The target is an RNA-binding protein from Chloroflexota.

Target sequence: MTFQLTLHLKREHFEQIERGEKEFDFRLKTPYWQKHLINKEYKTIRLLCGYPKRGEKSREMLVRYRGWLPKIILHPHFGKKPVHVFAIRVHDRIQ

Starting minibinder sequence: NEEEKEIKRAVDELAKKYLSILAEKSKKIKKKKVKELKEFMKKVVKDVVSKYMPGRKKNFEEILREFKDEKNVESKYKEFWELLDEGSLQ

Predicted complex (target, then binder):
């Protein structure tokens, strides 16, 4: 019955989405994200810049949920070892 | 932004402890370091998650409950790190 996915983002990435410069948000293929993404349907994503307090509307944005793609990426945190991610589409802004 | 700074400090220390485990060649010392990592994670939940991310507290507690020893340290570190530094991959 939940139609909205909530994503917390770093300020830099939140602002990139705001400016239309970022198509995907990557999340590690962990049990948490598997539970929230595999065989789940949403209508919208509520994007949050960090952990805003109640009423900080400038730190939130809505996009339409357009699913995700499986991807393998290299990330400096994991050295040269590829990691599996969900690439969640975040480009379809509402207003 | 104090929230961002405190979370970043916790993330950096978490990563430092994990990298130390990966570099450790002694099986005995590695087991000790894994226990220390788990204790640090408990401290982060108490001091950082409870303060800045209370809606996530149960998720972090579940990761810790499933964290046993060096056999699953990699997976539990990745789960903990990803939730603590949420939205940092790109």

All structures and binding outcomes here are computer predictions, not measurements.

The first step combined E86Q and G87K, and owing to this pair the complex was predicted to weaken greatly. In the binder's C-terminal loop, E86 had formed a salt bridge with target R27, hydrogen-bonded to Y51 and rested against H8, while the G87 backbone had bonded to target H13. The variant could not be placed on the target with confidence, so its contacts were unknown. Removing an acid and adding a lysine plausibly suited this basic surface poorly, though neither substitution was tested separately. The starting design remained the baseline.

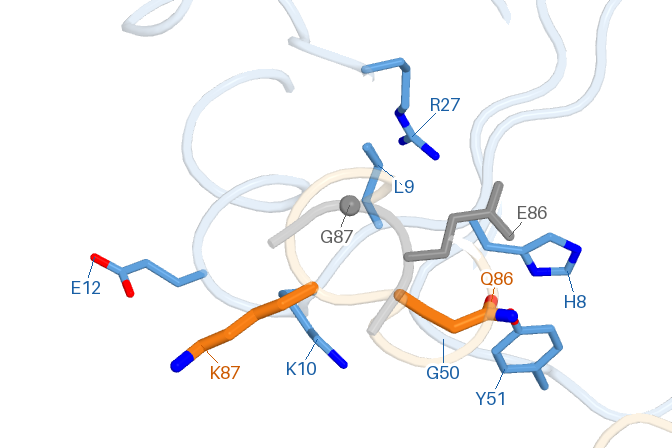
E86Q and G87K laid onto the earlier pose near target H8, K10, R27 and Y51, with old side chains in gray, new ones in orange and target residues in blue. In every panel, a dashed line is a polar contact in that particular model; the text counts only contacts that most of the models share.

Next came I29E with S88G, and predicted binding improved. Position 29, in the binder's second helix, had no lasting contact with the target before or after. In the terminal loop, S88 had leaned against target K10, whereas G88 only brushed K10, H13 and H75. Glycine allows backbone angles that other residues resist and may have let the loop settle better, but the gain could not be assigned to either substitution. Both were carried forward as the new baseline.

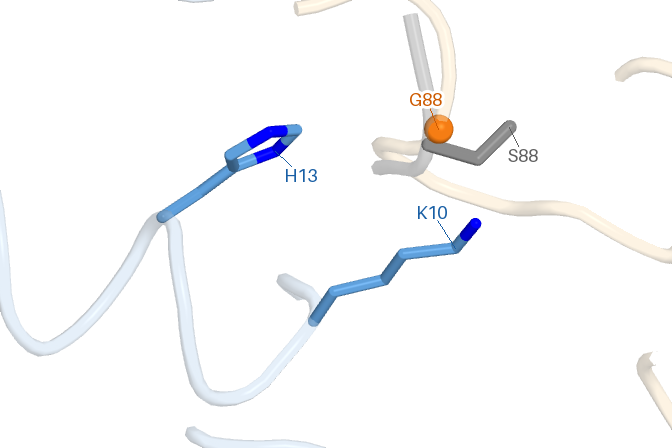
S88G beside target K10 and H13.

Taken alone, W81V was expected to bind about as tightly as the baseline. W81, in the binder's fourth helix, had covered target L28, H75, H77 and F78 and hydrogen-bonded to H77. Valine merely grazed F78, while binder K78 gained contact with L28. That new contact may have compensated in part, but the large ring evidently mattered less than its many neighbors suggested. The baseline kept W81.

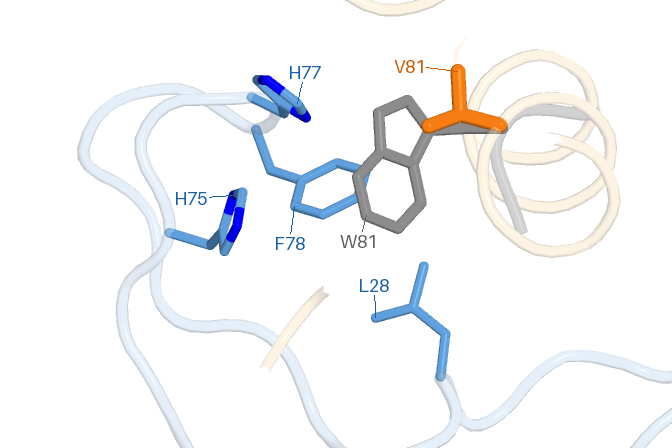
W81V with target L28, H75, H77 and F78.

For E82F, one position further along that helix, affinity was estimated to be far below the baseline's. E82 had lain against target R27, L28, T30 and W33, hydrogen-bonding to W33 and the L28 backbone. Phenylalanine still met R27 and W33 but made neither bond. Binder R56 also lost its hydrogen bond to target Y32 and gained contact with Y51. A bulky ring without polar atoms seemed a poor fit for a site offering hydrogen-bond partners, and it was dropped.

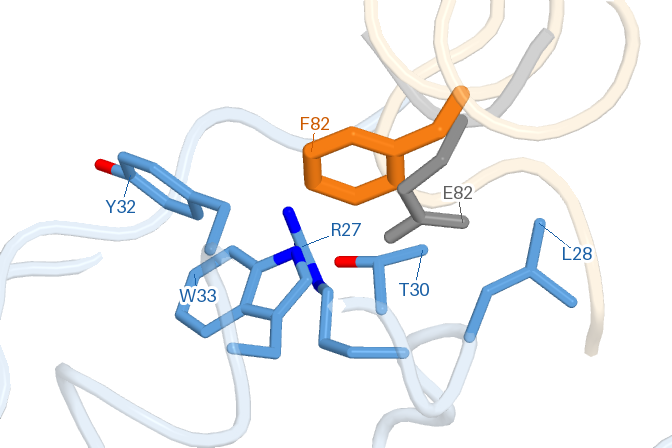
E82F among target R27, L28, T30, Y32 and W33.

The step to Y77S brought a large predicted loss of affinity. Y77, also in the fourth helix, had hydrogen-bonded to the backbone of target H77 and sat against F78. Serine made no persistent contact, and binder W81 lost touch with target H75. Although serine retained a hydroxyl, it was probably too short to reach the target and had no ring to lay against F78. Tyrosine stayed.

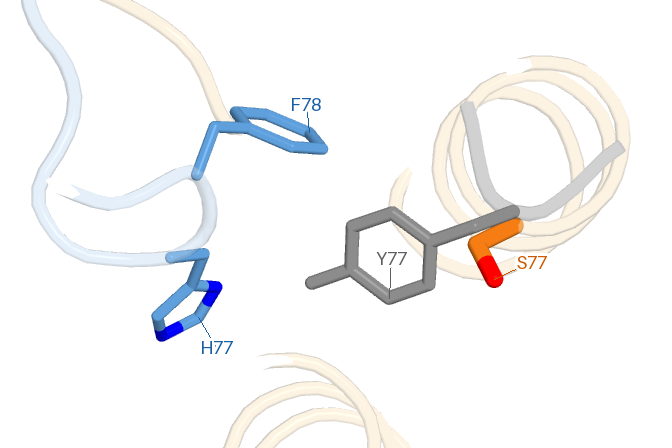
Y77S next to target H77 and F78.

With D12E and L22M, both in the binder's first helix, the modelled complex weakened. D12 had skimmed target H77, and L22 had skimmed F78 and G79; neither replacement held a contact. Elsewhere, binder E3 gained bonds to target Y51 and R59, and binder N59 met target Y32. However, binder A15 and Y77 lost their interactions with target H77, and W81 lost H75. These peripheral substitutions may have shifted the binder away from the target's H75–F78 loop, and they were not kept.

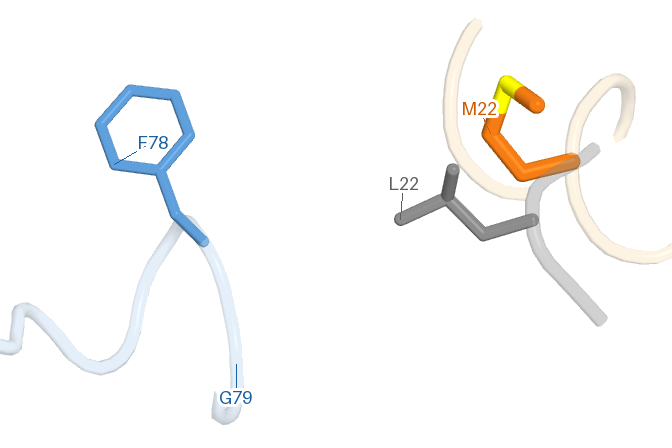
L22M near target F78 and G79.

When D12E was instead paired with D85E, predicted binding held. E12 touched target H77 as lightly as D12 had, and E85, in the terminal loop, preserved the salt bridge to target K10. Binder E86 lost its salt bridge to R27 without an evident net cost. Either acid length appeared able to reach the flexible lysine. The result also cast suspicion on L22M in the previous step, without proving it responsible. The baseline was unchanged.

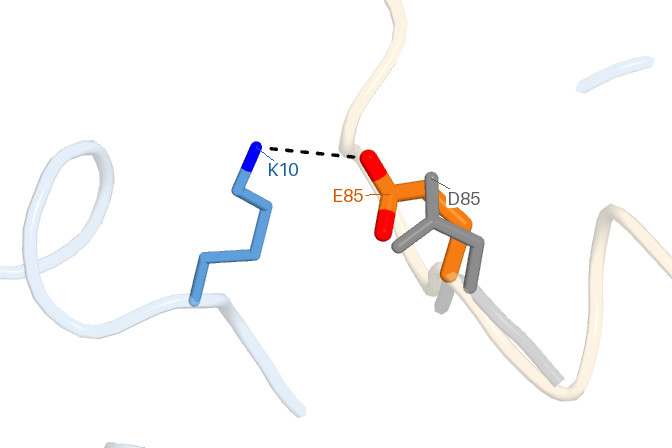
D85E facing target K10.

The variant carrying A15V and W81D was likewise expected to bind about as well as the baseline. In the first helix, V15 sat against target H77 as alanine had. D81 retained the hydrogen bond to H77 and contact with H77 and F78, but gave up L28 and H75. Binder K78 again picked up target L28, while binder E82 lost T30. Together with W81V, this suggested that position 81 tolerated much smaller side chains, whether nonpolar or charged. Neither substitution was adopted.

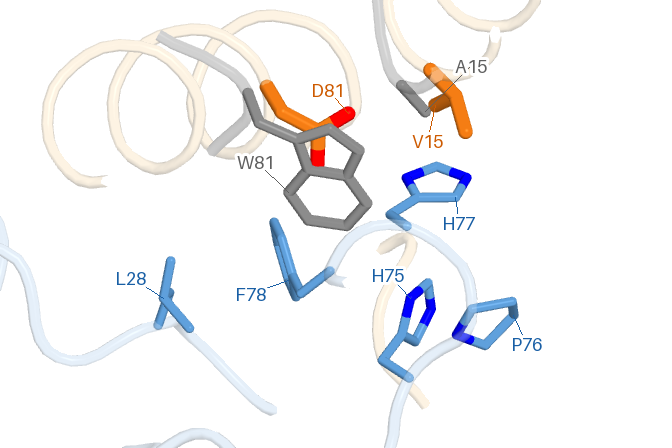
A15V and W81D around target L28, H75, P76, H77 and F78.

For E79F, the affinity estimate fell below that of the baseline. From the fourth helix, E79 had rested on target T30 and P31. Phenylalanine kept only T30, and binder R56 lost its hydrogen bond to target Y32, as it had with E82F. The rigid ring may have fitted this edge less well than a flexible, polar side chain, so E79 remained.

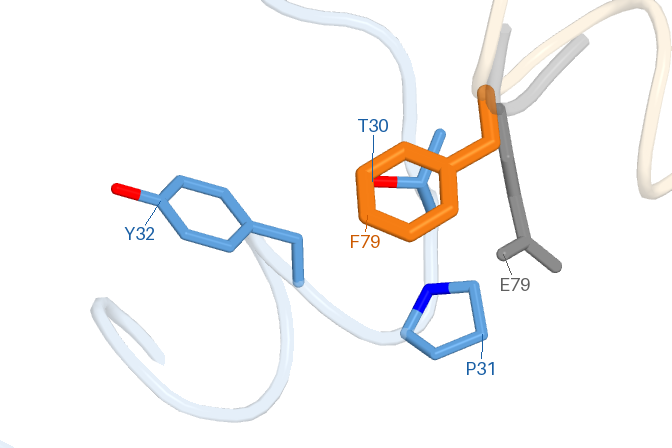
E79F beside target T30, P31 and Y32.

The charge reversal E4R, near the start of the first helix, registered as a predicted affinity loss. E4 had formed a salt bridge with target R11, which arginine only grazed. Binder E86 lost its bridge to R27 and E82 lost T30, although binder K78 and E86 gained contact with target L28 and Y51, respectively. Replacing an attraction with two neighboring positive charges was the likely cause, and the baseline retained E4.

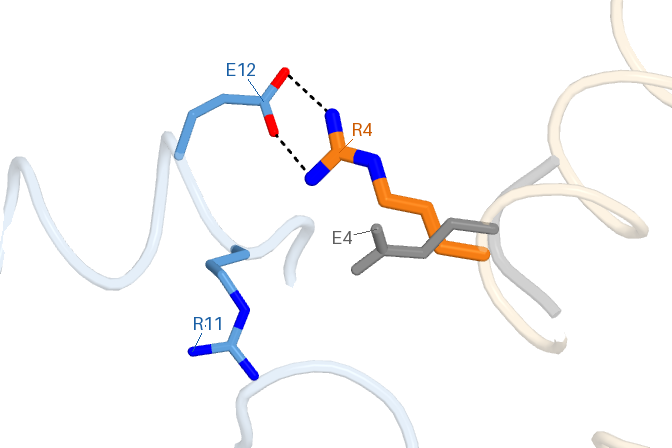
E4R with target R11 and E12.

Owing to L19F, further along the first helix, the complex was computed to weaken. L19 had lightly touched the target loop from P76 to G79, whereas phenylalanine pressed against H77. Binder A15 lost that histidine, and Y77 traded its bond to the H77 backbone for one to the side chain while losing F78. Binder E3 and N59 gained contacts with target Y51 and Y32. The larger ring seemed to make its own contact at its neighbors' expense, and it was discarded.

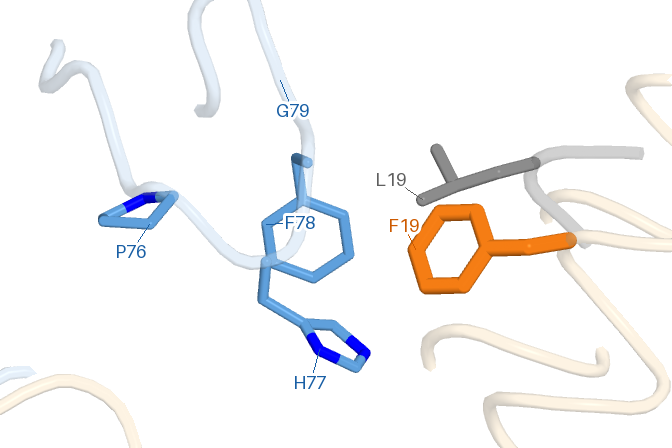
L19F against target P76, H77, F78 and G79.

The following step joined E82D with D85L, and predicted binding worsened sharply. D82 kept the hydrogen bonds to target W33 and the L28 backbone but no longer met R27 or T30. L85, being uncharged, lost the salt bridge to target K10 and found no other partner. Binder E4 also lost its bridge to R11, while binder R56 gained Y51 and K78 gained L28. The missing charge pairs offered a plausible explanation, but the shorter acid at 82 could also have contributed. Both substitutions were set aside.

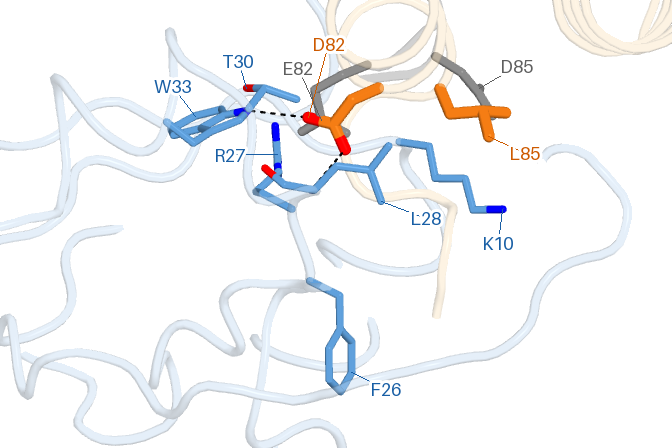
E82D and D85L with target K10, F26, R27, L28, T30 and W33.

On its own, E82S was predicted to bind more tightly than the baseline. Serine kept the contact with target L28 and the hydrogen bond to W33, while giving up R27, T30 and the bond to the L28 backbone. Meanwhile binder E3 gained a hydrogen bond to the target Y51 backbone and a salt bridge to R59. A small, neutral polar group may have satisfied W33 without the bulk of phenylalanine or the cost of burying an acid. The E3 bonds were not a full explanation, since they had also appeared with D12E and L22M. E82S joined I29E and S88G in the new baseline.

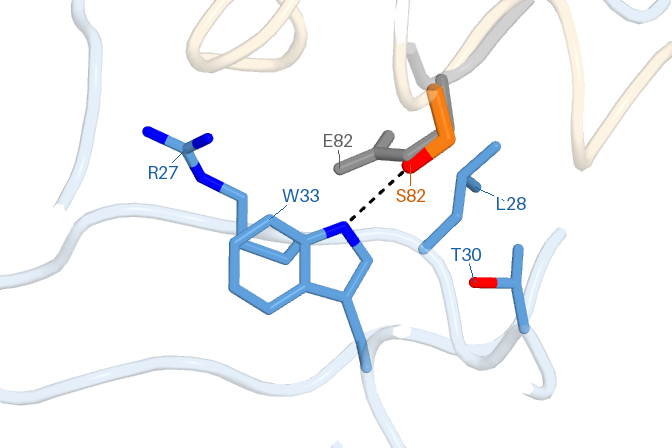
E82S among target R27, L28, T30 and W33.

With Y77R, estimated affinity was far lower than that of this baseline. Like tyrosine, arginine hydrogen-bonded to the target H77 backbone and lay against F78, and it added contact with H77 itself. The contacts therefore did not explain the loss. Considered alongside Y77S, the result suggested that reach was insufficient and that a rigid, uncharged aromatic ring mattered. Y77 was retained.

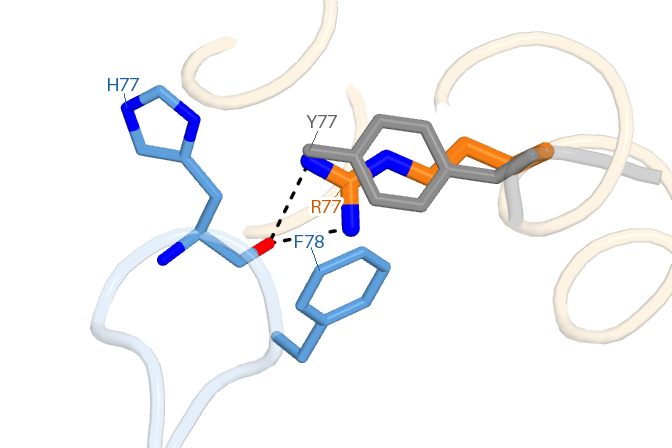
Y77R next to target H77 and F78.

Another charge reversal in the first helix, E3K, produced a large predicted drop in affinity. E3 had rested on target Y51, bonded to its backbone and paired with R59. Lysine kept only the contact against Y51, and neighboring binder E4 lost its bridge to target R11. As with E4R, a positive charge appeared ill suited to an end of the helix that faced arginines. The baseline stood.

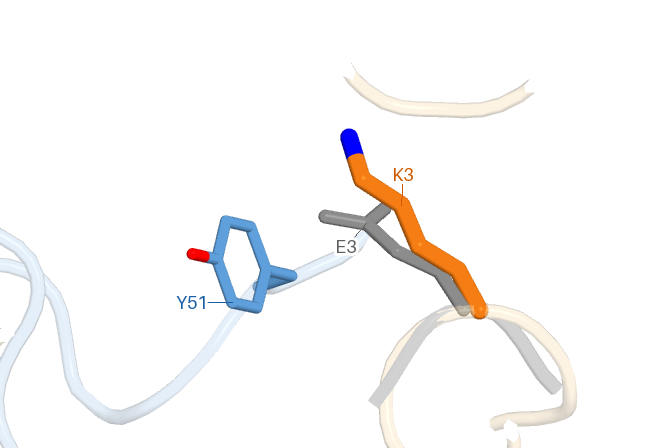
E3K beside target Y51, with the old binder laid onto the new pose.

With L19V and Q90N together, the modelled complex weakened. V19 still brushed target P76, H77 and G79 but no longer F78. At the binder's C-terminus, N90 kept the contact with target F26 but lost the backbone hydrogen bond that Q90 had made to K22. Binder E4 exchanged its salt bridge with R11 for a backbone hydrogen bond, and W81 lost H75. Shortening either side chain could have loosened the fit; their effects were not separated, and neither was kept.

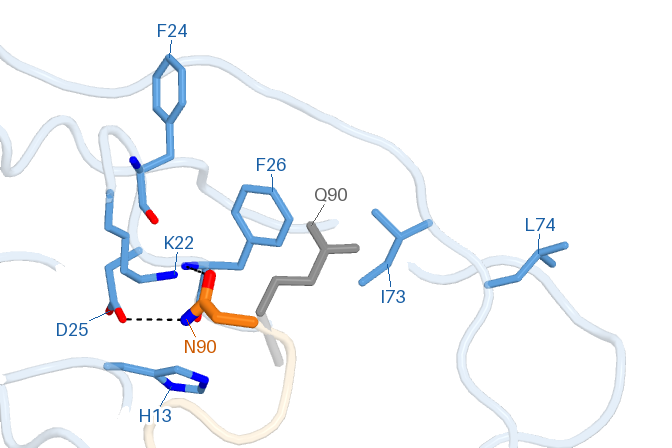
Q90N near target H13, K22, F24 and F26.

The best design overall was thus the one carrying I29E, E82S and S88G. It had a confidently modelled interface and was predicted to bind far better than the start.

Final sequence: NEEEKEIKRAVDELAKKYLSILAEKSKKEKKKKVKELKEFMKKVVKDVVSKYMPGRKKNFEEILREFKDEKNVESKYKEFWSLLDEGGLQ

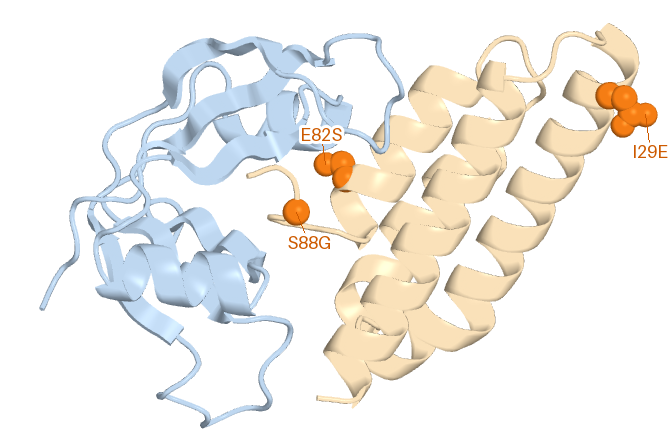
The final complex, with the target in pale blue, the binder in pale orange and side chains that differ from the start as orange spheres.

For this target, the predictions favored acids facing its basic residues: binder E3 at R59 and E4 at R11 and, on evidence from paired substitutions only, aspartate or glutamate at 85 facing K10 and E86 near R27. They favored tyrosine at 77 against target H77 and F78, and a small, neutral hydrogen-bonding residue at 82 beside target L28 and W33. In the final model, the terminal glycines G87 and G88 bonded through their backbones to target H13 and H75, while L89 filled a patch around F26, L28 and I73, although that leucine was never varied. Position 81 was permissive despite its extensive contacts, and leucine remained the preferred residue at 19. The predictions argued against positive charge at binder positions 3, 4 and 77, against serine at 77, and against phenylalanine at 19, 79 or 82.